# Substitutions in an antibody Fv against a DUF2726 protein

The target was a DUF2726 domain-containing protein from Gilliamella apicola, possibly a single domain of it. Its site spanned helices, strands and loops, mixing hydrophobic and charged side chains.

Target sequence: MTKPEQILFDRLKKAYPQENYTIGYKVALNRLVKPKHPNNKKRFELSKKIGSKSIDFVITDLSSKLLFLIELDDNSHNNQNAQKRALQKNKILENAGLKLYRFNVKSMPTVDELKVLLQNKEKSISA

Starting Fv: VH: QVQLVQSGAEMKKPGSSVKVSCKASGGDFLLNIYDWVRQAPGQGLEWMGGIYPFRGTTKYAEKFQGRLTITADRATNTAYMELSSLRFEDTAIYYCARRDVMNIYKQYYDYWGQGTLVTVSS VL: DIVMTQSPLSLPVTPGEPASISCRSNQSYLNSNGLIVVNWYLQRPGQSPQVLIYFISNRAPGVPDRFSGSGSGTDFTLKISRVEAEDVGVYYCMQLVDSIATFGPGTKVDIK

Predicted starting complex, target first:
């Protein structure tokens, strides 16, 4: 866990007390979404795009209902290949009906922003 | 659903001020940026400035610095712009527009108000 | 100062034909996240603008797949593969550099 990731994780713990929530770190994308397509070739291509990708932070309630997803980006890896991977991950999650929140390490959400975010996302995320 | 509803058309004289409201409903007022964009008759879109209500931070285009004030009221989910020392060339349709701060790859105006015509004439 | 230009400024089209609009910035601008944020908006007659393309090449929700965006550095392009009657209006590119938004002058697309 990088220093910015540790800072965000500490903020997540304050905003989402572990008595009521679970915070997953580096959760495999294939545990969150499954390829769905009647064509076998297209299902296989989707599975390869999901591949070994992970989500930095996943927040669930105590019944394992998915509440929301957070990615933390930094500028040292911000090139065209990294941007393509980020956009592909966004698209995979959007197609699965999951909203991904994505922040830069220089502008991470505050604890209070995270609390507001949780309230809205419990209404919009289906488990 | 998110909806941005602006105040009605205004007739103003040169040298006066106008205050336009933009009421947000159906969404997260605090965690979005609300920009003001104007369009003079027959002209293109011109960004004026914006506010992030949660932190209260504002930014203004240099052209409007000193006579534009943008505020937000968290209790009514309403953003405001006030433009002072009005001139004939300030005649325009004034739009509010909302953009996301929660995904750095999705920075675009996803909802726009209906526009407010401000006419400056003597 | 950020300057965005568009070409052409007026684009008469025949329904069913392709259309292409060019947008250029005066230099390459990266925001504080190291990103080039260029979006495309359509303003139909008598309406507020609406987003078509964000982050250079991504279609916004509900935007038909006949719209596509591309580009890098200082040069950006919006393409319409088959123009339809409802595509009439003014197309604006816009670059966002942190809090500062800069619109191009617009391209008026109209049916011949």
């Amino acid at each position: 866990m990088t220093k910015p990731e540790q800072i965000l994780f500490d903020r997540l713990k304050k905003a989402y007390p572990q008595e009521n929530y679970t915070i997953g770190y580096k959760v495999a994308l294939n545990r969150l979404v499954k390829p769905k397509h009647p064509n076998n070739k297209k299902r296989f291509e989707l599975s390869k795009k999901i591949g070994s990708k992970s989500i930095d932070f996943v927040i669930t309630d105590l019944s394992s209902k998915l509440l929301f997803l957070i990615e933390l980006d930094d500028n040292s890896h911000n090139n065209q290949n990294a941007q393509k991977r980020a956009l592909q991950k966004n698209k995979i999650l959007e197609n699965a009906g999951l909203k991904l929140y994505r922040f830069n390490v220089k502008s991470m959400p505050t604890v209070d922003e995270l609390k507001v975010l949780l309230q809205n996302k419990e209404k919009s995320i289906s488990a | 659903q998110v909806q941005l509803v602006q105040s009605g058309a205004e007739m103003k004289k040169p040298g006066s001020s106008v205050k336009v409201s933009c009421k947000a409903s159906g969404g997260d007022f605090l965690l979005n940026i609300y920009d003001w964009v104007r369009q003079a008759p027959g002209q293109g879109l011109e960004w004026m400035g914006g506010i992030y209500p949660f932190r209260g931070t504002t930014k203004y285009a240099e052209k409007f610095q000193g006579r534009l004030t943008i505020t937000a009221d968290r209790a009514t989910n309403t953003a405001y712009m006030e433009l002072s020392s009005l001139r004939f060339e300030d005649t325009a349709i004034y739009y509010c527009a909302r953009r996301d701060v929660m995904n750095i790859y999705k920075q675009y105006y996803d909802y726009w108000g209906q526009g407010t015509l401000v006419t400056v004439s003597s | 100062d950020i300057v965005m230009t568009q070409s052409p400024l007026s684009l008469p089209v025949t329904p069913g034909e392709p259309a292409s609009i060019s947008c250029r910035s005066n230099q390459s601008y990266l925001n504080s996240n190291g990103l080039i944020v260029v979006n495309w908006y359509l303003q139909r007659p008598g309406q507020s603008p609406q987003v078509l393309i964000y982050f250079i090449s991504n279609r916004a929700p509900g935007v038909p797949d006949r719209f596509s965006g591309s580009g890098s550095g200082t040069d950006f392009t919006l393409k319409i593969s088959r123009v339809e009657a409802e595509d009439v209006g003014v197309y604006y590119c816009m670059q966002l550099v942190d809090s500062i938004a800069t619109f191009g002058p617009g391209t008026k697309v109209d049916i011949k």

Numbering runs sequentially along each chain, without an antibody scheme. All structures and binding outcomes were computed, and none was measured experimentally.

## 1. Heavy-chain Y105A + light-chain N58R

Heavy-chain Y105, in CDR-H3, lay against target Q83, A86, L87 and R102, while light-chain N58, in CDR-L2, grazed target L87. The mutant was predicted to bind less tightly than the template, here the starting Fv, and was dropped. It could not be placed reliably on the target. Losing the broad aromatic contact was a plausible cause, but the substitutions were not separated.

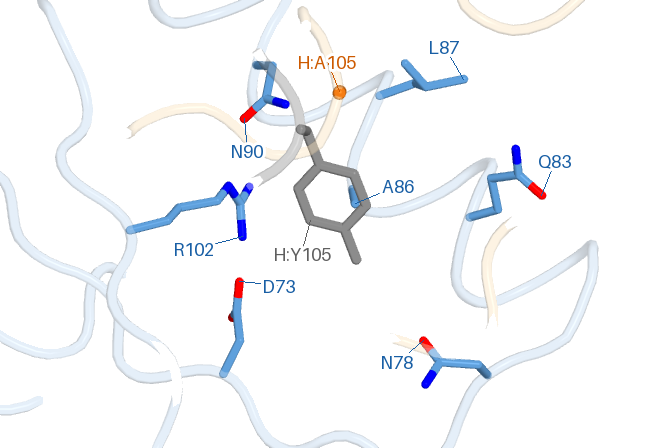
Heavy-chain Y105A (old side chain gray, new orange) with target residues in blue, including Q83, L87 and R102. Only one of the repeated predictions is pictured each time, with dashes for its possible hydrogen bonds; the discussion ignores those that don't recur across predictions.

## 2. Light-chain L35F

This CDR-L1 leucine rested on target Q83. With phenylalanine there, the target was expected to find the Fv an essentially unchanged partner, so leucine stayed. The ring met the same glutamine, and its extra bulk apparently added little.

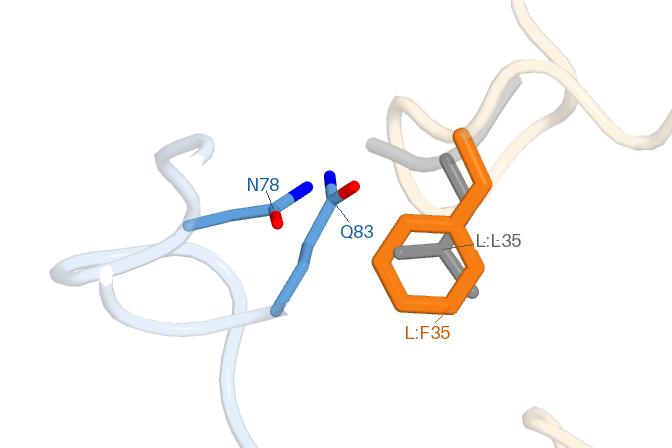
Light-chain L35F beside target N78 and Q83.

## 3. Heavy-chain M102F

This CDR-H3 methionine touched target Y101 and F103 and shared a backbone hydrogen bond with target R102. On evaluation, the mutant was predicted to bind more strongly, and it became the template. The ring met target F103 and P109 without that hydrogen bond, suggesting that a flat, rigid side chain suited this hydrophobic patch.

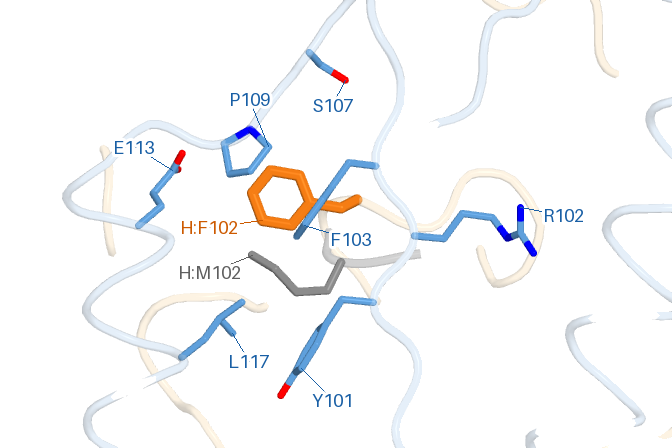
Heavy-chain M102F among target Y101, R102, F103 and P109.

## 4. Heavy-chain D28N+F54M

The CDR-H1 aspartate hydrogen-bonded to target N120, and the CDR-H2 phenylalanine covered target D112, E113 and V116. The computed verdict for binding was improvement, and both substitutions were carried forward. Asparagine bonded to the backbone of target V116 and, through its own backbone, to target E122, while methionine kept the ring's partners. Heavy-chain V2 and R98 also reached target E122, the arginine through a salt bridge. Removing negative charge near that glutamate may have helped, though neither substitution was isolated.

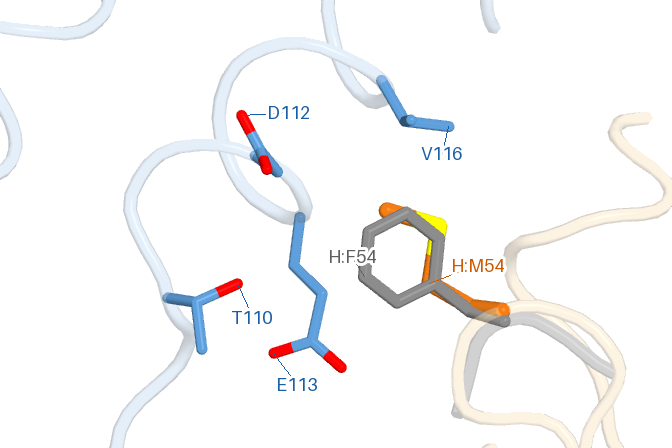
Heavy-chain F54M beside target D112, E113 and V116.

## 5. Light-chain F55Y

This CDR-L2 phenylalanine leaned on target L87. With tyrosine, the Fv was modelled to bind much as before, and the template stood. The ring kept that contact and added a hydrogen bond to target Q83, which perhaps only repaid the cost of displacing water.

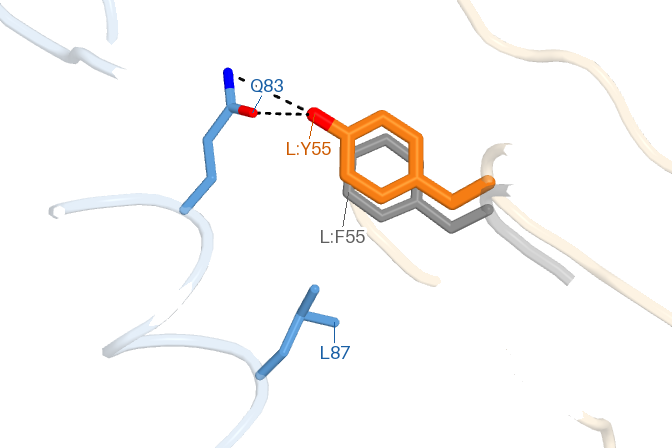
Light-chain F55Y with target Q83 and L87.

## 6. Light-chain S32G

This CDR-L1 serine hydrogen-bonded to target K106 through its backbone. The mutant's predicted interaction roughly kept the template's strength, and serine was retained. Glycine made the same bond, so the side chain seemed dispensable.

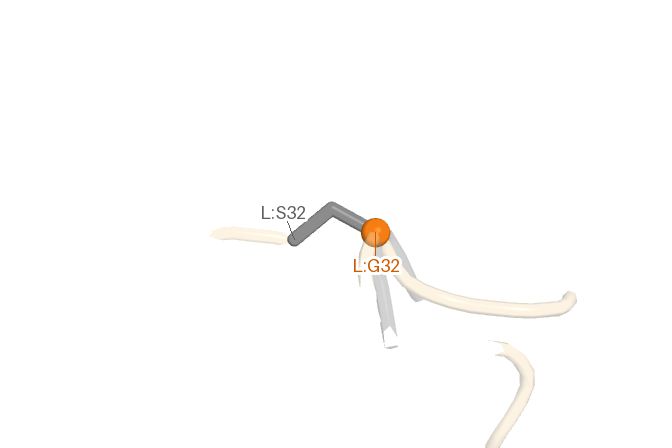
Light-chain S32G, with no target residue near enough to draw.

## 7. Heavy-chain I104Y

In the template, this CDR-H3 isoleucine only brushed target D73, N75 and N104. The mutant was expected to bind less tightly and was set aside. Tyrosine hydrogen-bonded to target D73 and reached target R102, but heavy-chain N103 lost its packing and backbone bond with that arginine. The ring may have crowded its neighbor away.

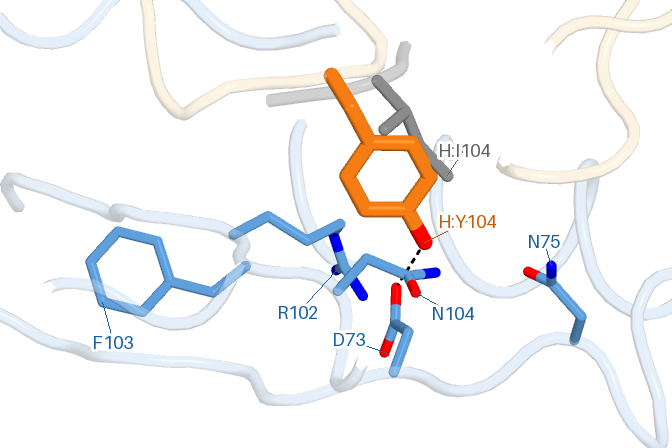
Heavy-chain I104Y near target D73, R102 and N104.

## 8. Heavy-chain Y105L

The tyrosine still spanned target Q83, A86, L87 and R102. With leucine engineered in, the target was predicted to find the Fv a looser partner, so tyrosine stayed. The Fv shifted, leucine met target N90 instead, and heavy-chain N103 let go of target R102. As with the alanine mutant, a smaller side chain probably could not replace the ring's broad surface.

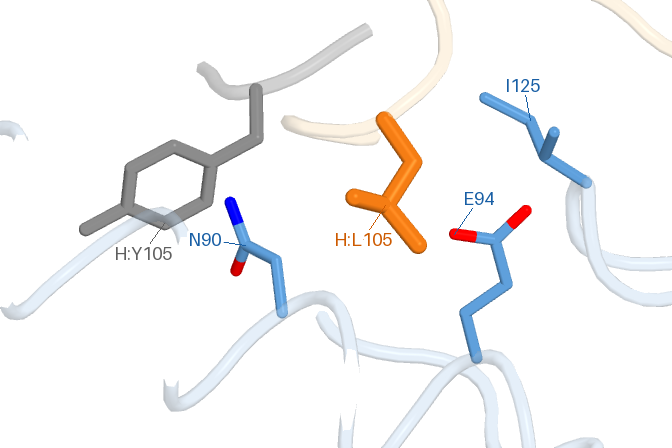
Heavy-chain Y105L, with the old binder overlaid on the new pose, near target N90, E94 and I125.

## 9. Heavy-chain Y52T

This CDR-H2 tyrosine touched and hydrogen-bonded to target E113. The mutant was computed to bind more strongly and became the template. Threonine made no lasting contact, but heavy-chain R55 now lay against target E113 and hydrogen-bonded to target S107. Trimming the ring likely let the arginine settle, outweighing contacts lost elsewhere, including the bond from heavy-chain N28 to target V116.

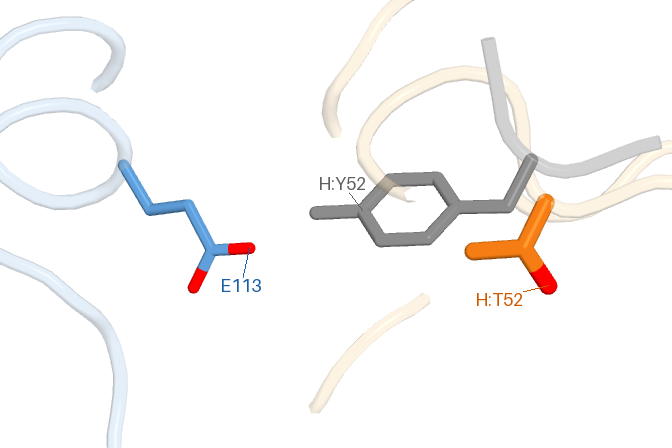
Heavy-chain Y52T beside target E113.

## 10. Heavy-chain R55Y

This CDR-H2 arginine formed a salt bridge with target E113 and a hydrogen bond with target S107. The predicted verdict for binding was severe impairment, and the template stood. No dependable bound arrangement emerged. Presumably a neutral ring could not replace the charge pairing.

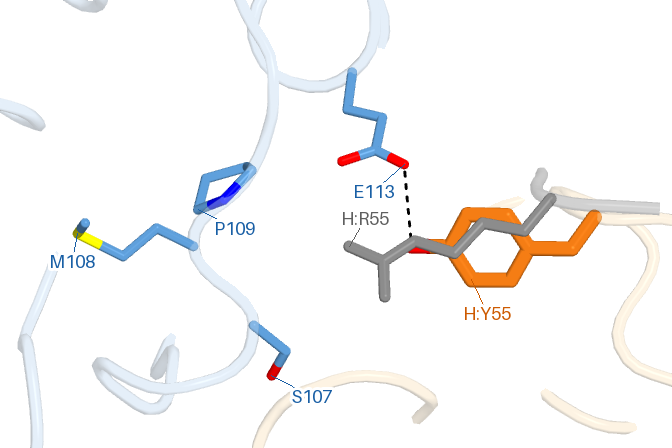
Heavy-chain R55Y with target S107, P109 and E113.

## 11. Heavy-chain I104F

The isoleucine still skimmed target D73, N75 and N104. Carrying phenylalanine, the Fv was modelled to bind less readily, so isoleucine remained. The ring pressed against target D73 and N104, but hydrogen bonds to target K106 and S107 disappeared. Like tyrosine, it seemed to gain local contact by unsettling other residues.

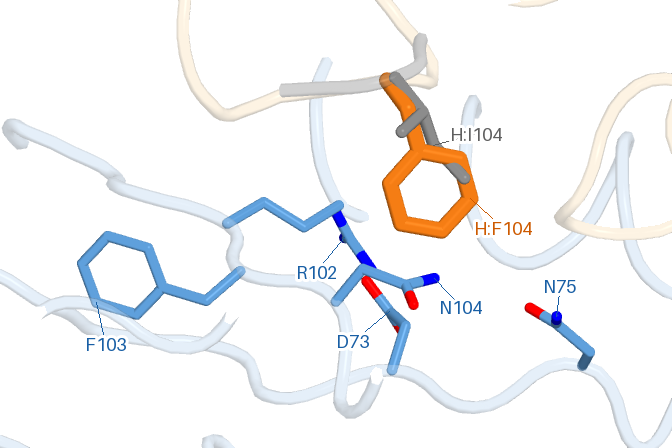
Heavy-chain I104F near target D73, N75 and N104.

## 12. Light-chain N31D

This CDR-L1 asparagine had no persistent target contact. The mutant's computed interaction held about the template's strength, and it was not adopted. Aspartate also found no partner, which probably explained why the charge mattered little.

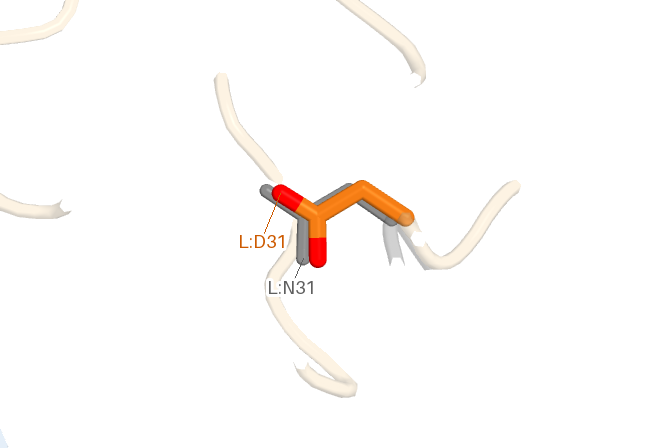
Light-chain N31D, with no target residue close enough to show.

## 13. Heavy-chain V101P + light-chain L35F

The CDR-H3 valine made no stable contact, and the leucine touched target Q83. The mutant was predicted to bind less tightly than the template and was discarded. Proline found no partner, phenylalanine met target N78 and Q83, and heavy-chain R55 lost its bond to target S107. Since light-chain L35F had been neutral on an earlier template, suspicion fell on proline constraining the loop.

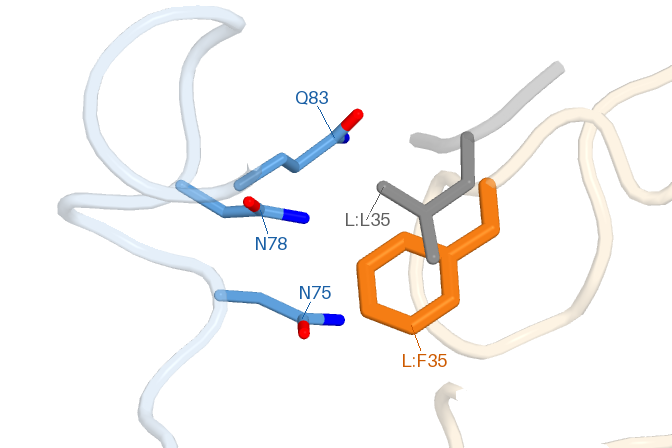
Light-chain L35F near target N75, N78 and Q83.

## 14. Heavy-chain G27A+R55P

The CDR-H1 glycine grazed target E122, while the arginine engaged target S107 and E113. The target was expected to find this mutant a far looser partner, and the template stood. Alanine still only grazed target E122, and proline kept none of the arginine's contacts. Together with the tyrosine mutant at that position, this implicated the lost salt bridge, although alanine's share was unknown.

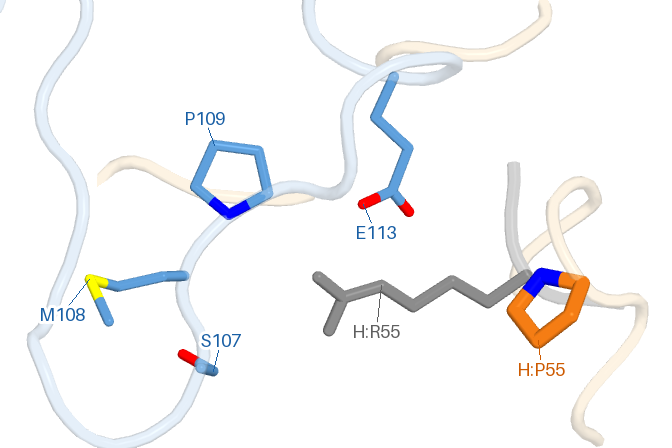
Heavy-chain R55P with target S107, P109 and E113.

## 15. Heavy-chain N32Y+M54F

The CDR-H1 asparagine lightly touched target E122, and the methionine rested on target E113 and V116. With both substitutions, the Fv was predicted to bind far less readily, and neither was kept. Tyrosine hydrogen-bonded to target E122 and the restored phenylalanine regained target D112. However, heavy-chain R55 lost its bond to target S107 and its packing against target E113. Either ring might have disturbed the arginine, though the contacts did not fully explain so large a drop.

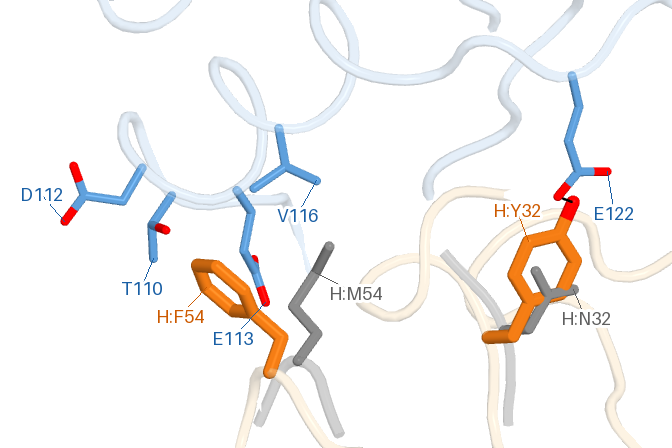
Heavy-chain N32Y+M54F near target D112, E113, V116 and E122.

## What the target wanted

The best design carried heavy-chain D28N+Y52T+F54M+M102F. It had a confidently modelled interface and was predicted to bind far better than the start.

Final Fv: VH: QVQLVQSGAEMKKPGSSVKVSCKASGGNFLLNIYDWVRQAPGQGLEWMGGITPMRGTTKYAEKFQGRLTITADRATNTAYMELSSLRFEDTAIYYCARRDVFNIYKQYYDYWGQGTLVTVSS VL: DIVMTQSPLSLPVTPGEPASISCRSNQSYLNSNGLIVVNWYLQRPGQSPQVLIYFISNRAPGVPDRFSGSGSGTDFTLKISRVEAEDVGVYYCMQLVDSIATFGPGTKVDIK

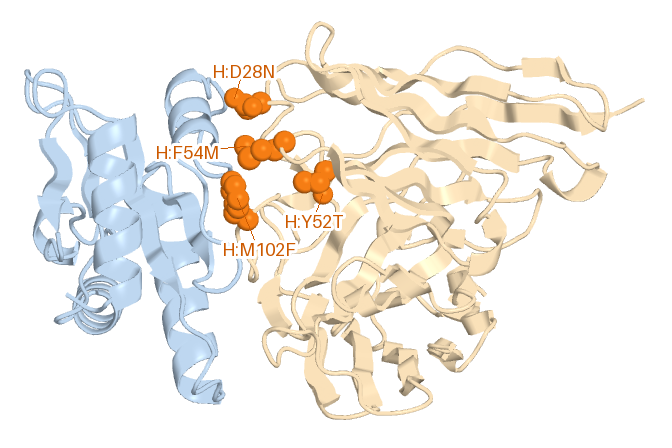
The final complex, with the target pale blue, the binder pale orange and the substituted side chains as orange spheres.

The predictions favored heavy-chain R55 pairing its positive charge with target E113, with a small residue at heavy-chain 52 apparently giving it room. They also favored aromatic rings in CDR-H3: heavy-chain F102 against target F103 and P109, and heavy-chain Y105 across target Q83, A86, L87 and R102. Heavy-chain N28 and M54 were favored as a pair, while heavy-chain L31 supplied hydrophobic contact with target Y101, V116 and L117.

Light-chain substitutions alone made little difference. The predictions argued against replacing heavy-chain R55, shrinking heavy-chain Y105, placing rings at heavy-chain 104, combining heavy-chain N32Y+M54F and, less certainly, putting proline at heavy-chain 101. Overall, they favored keeping the main contact residues well seated over adding bulk around them.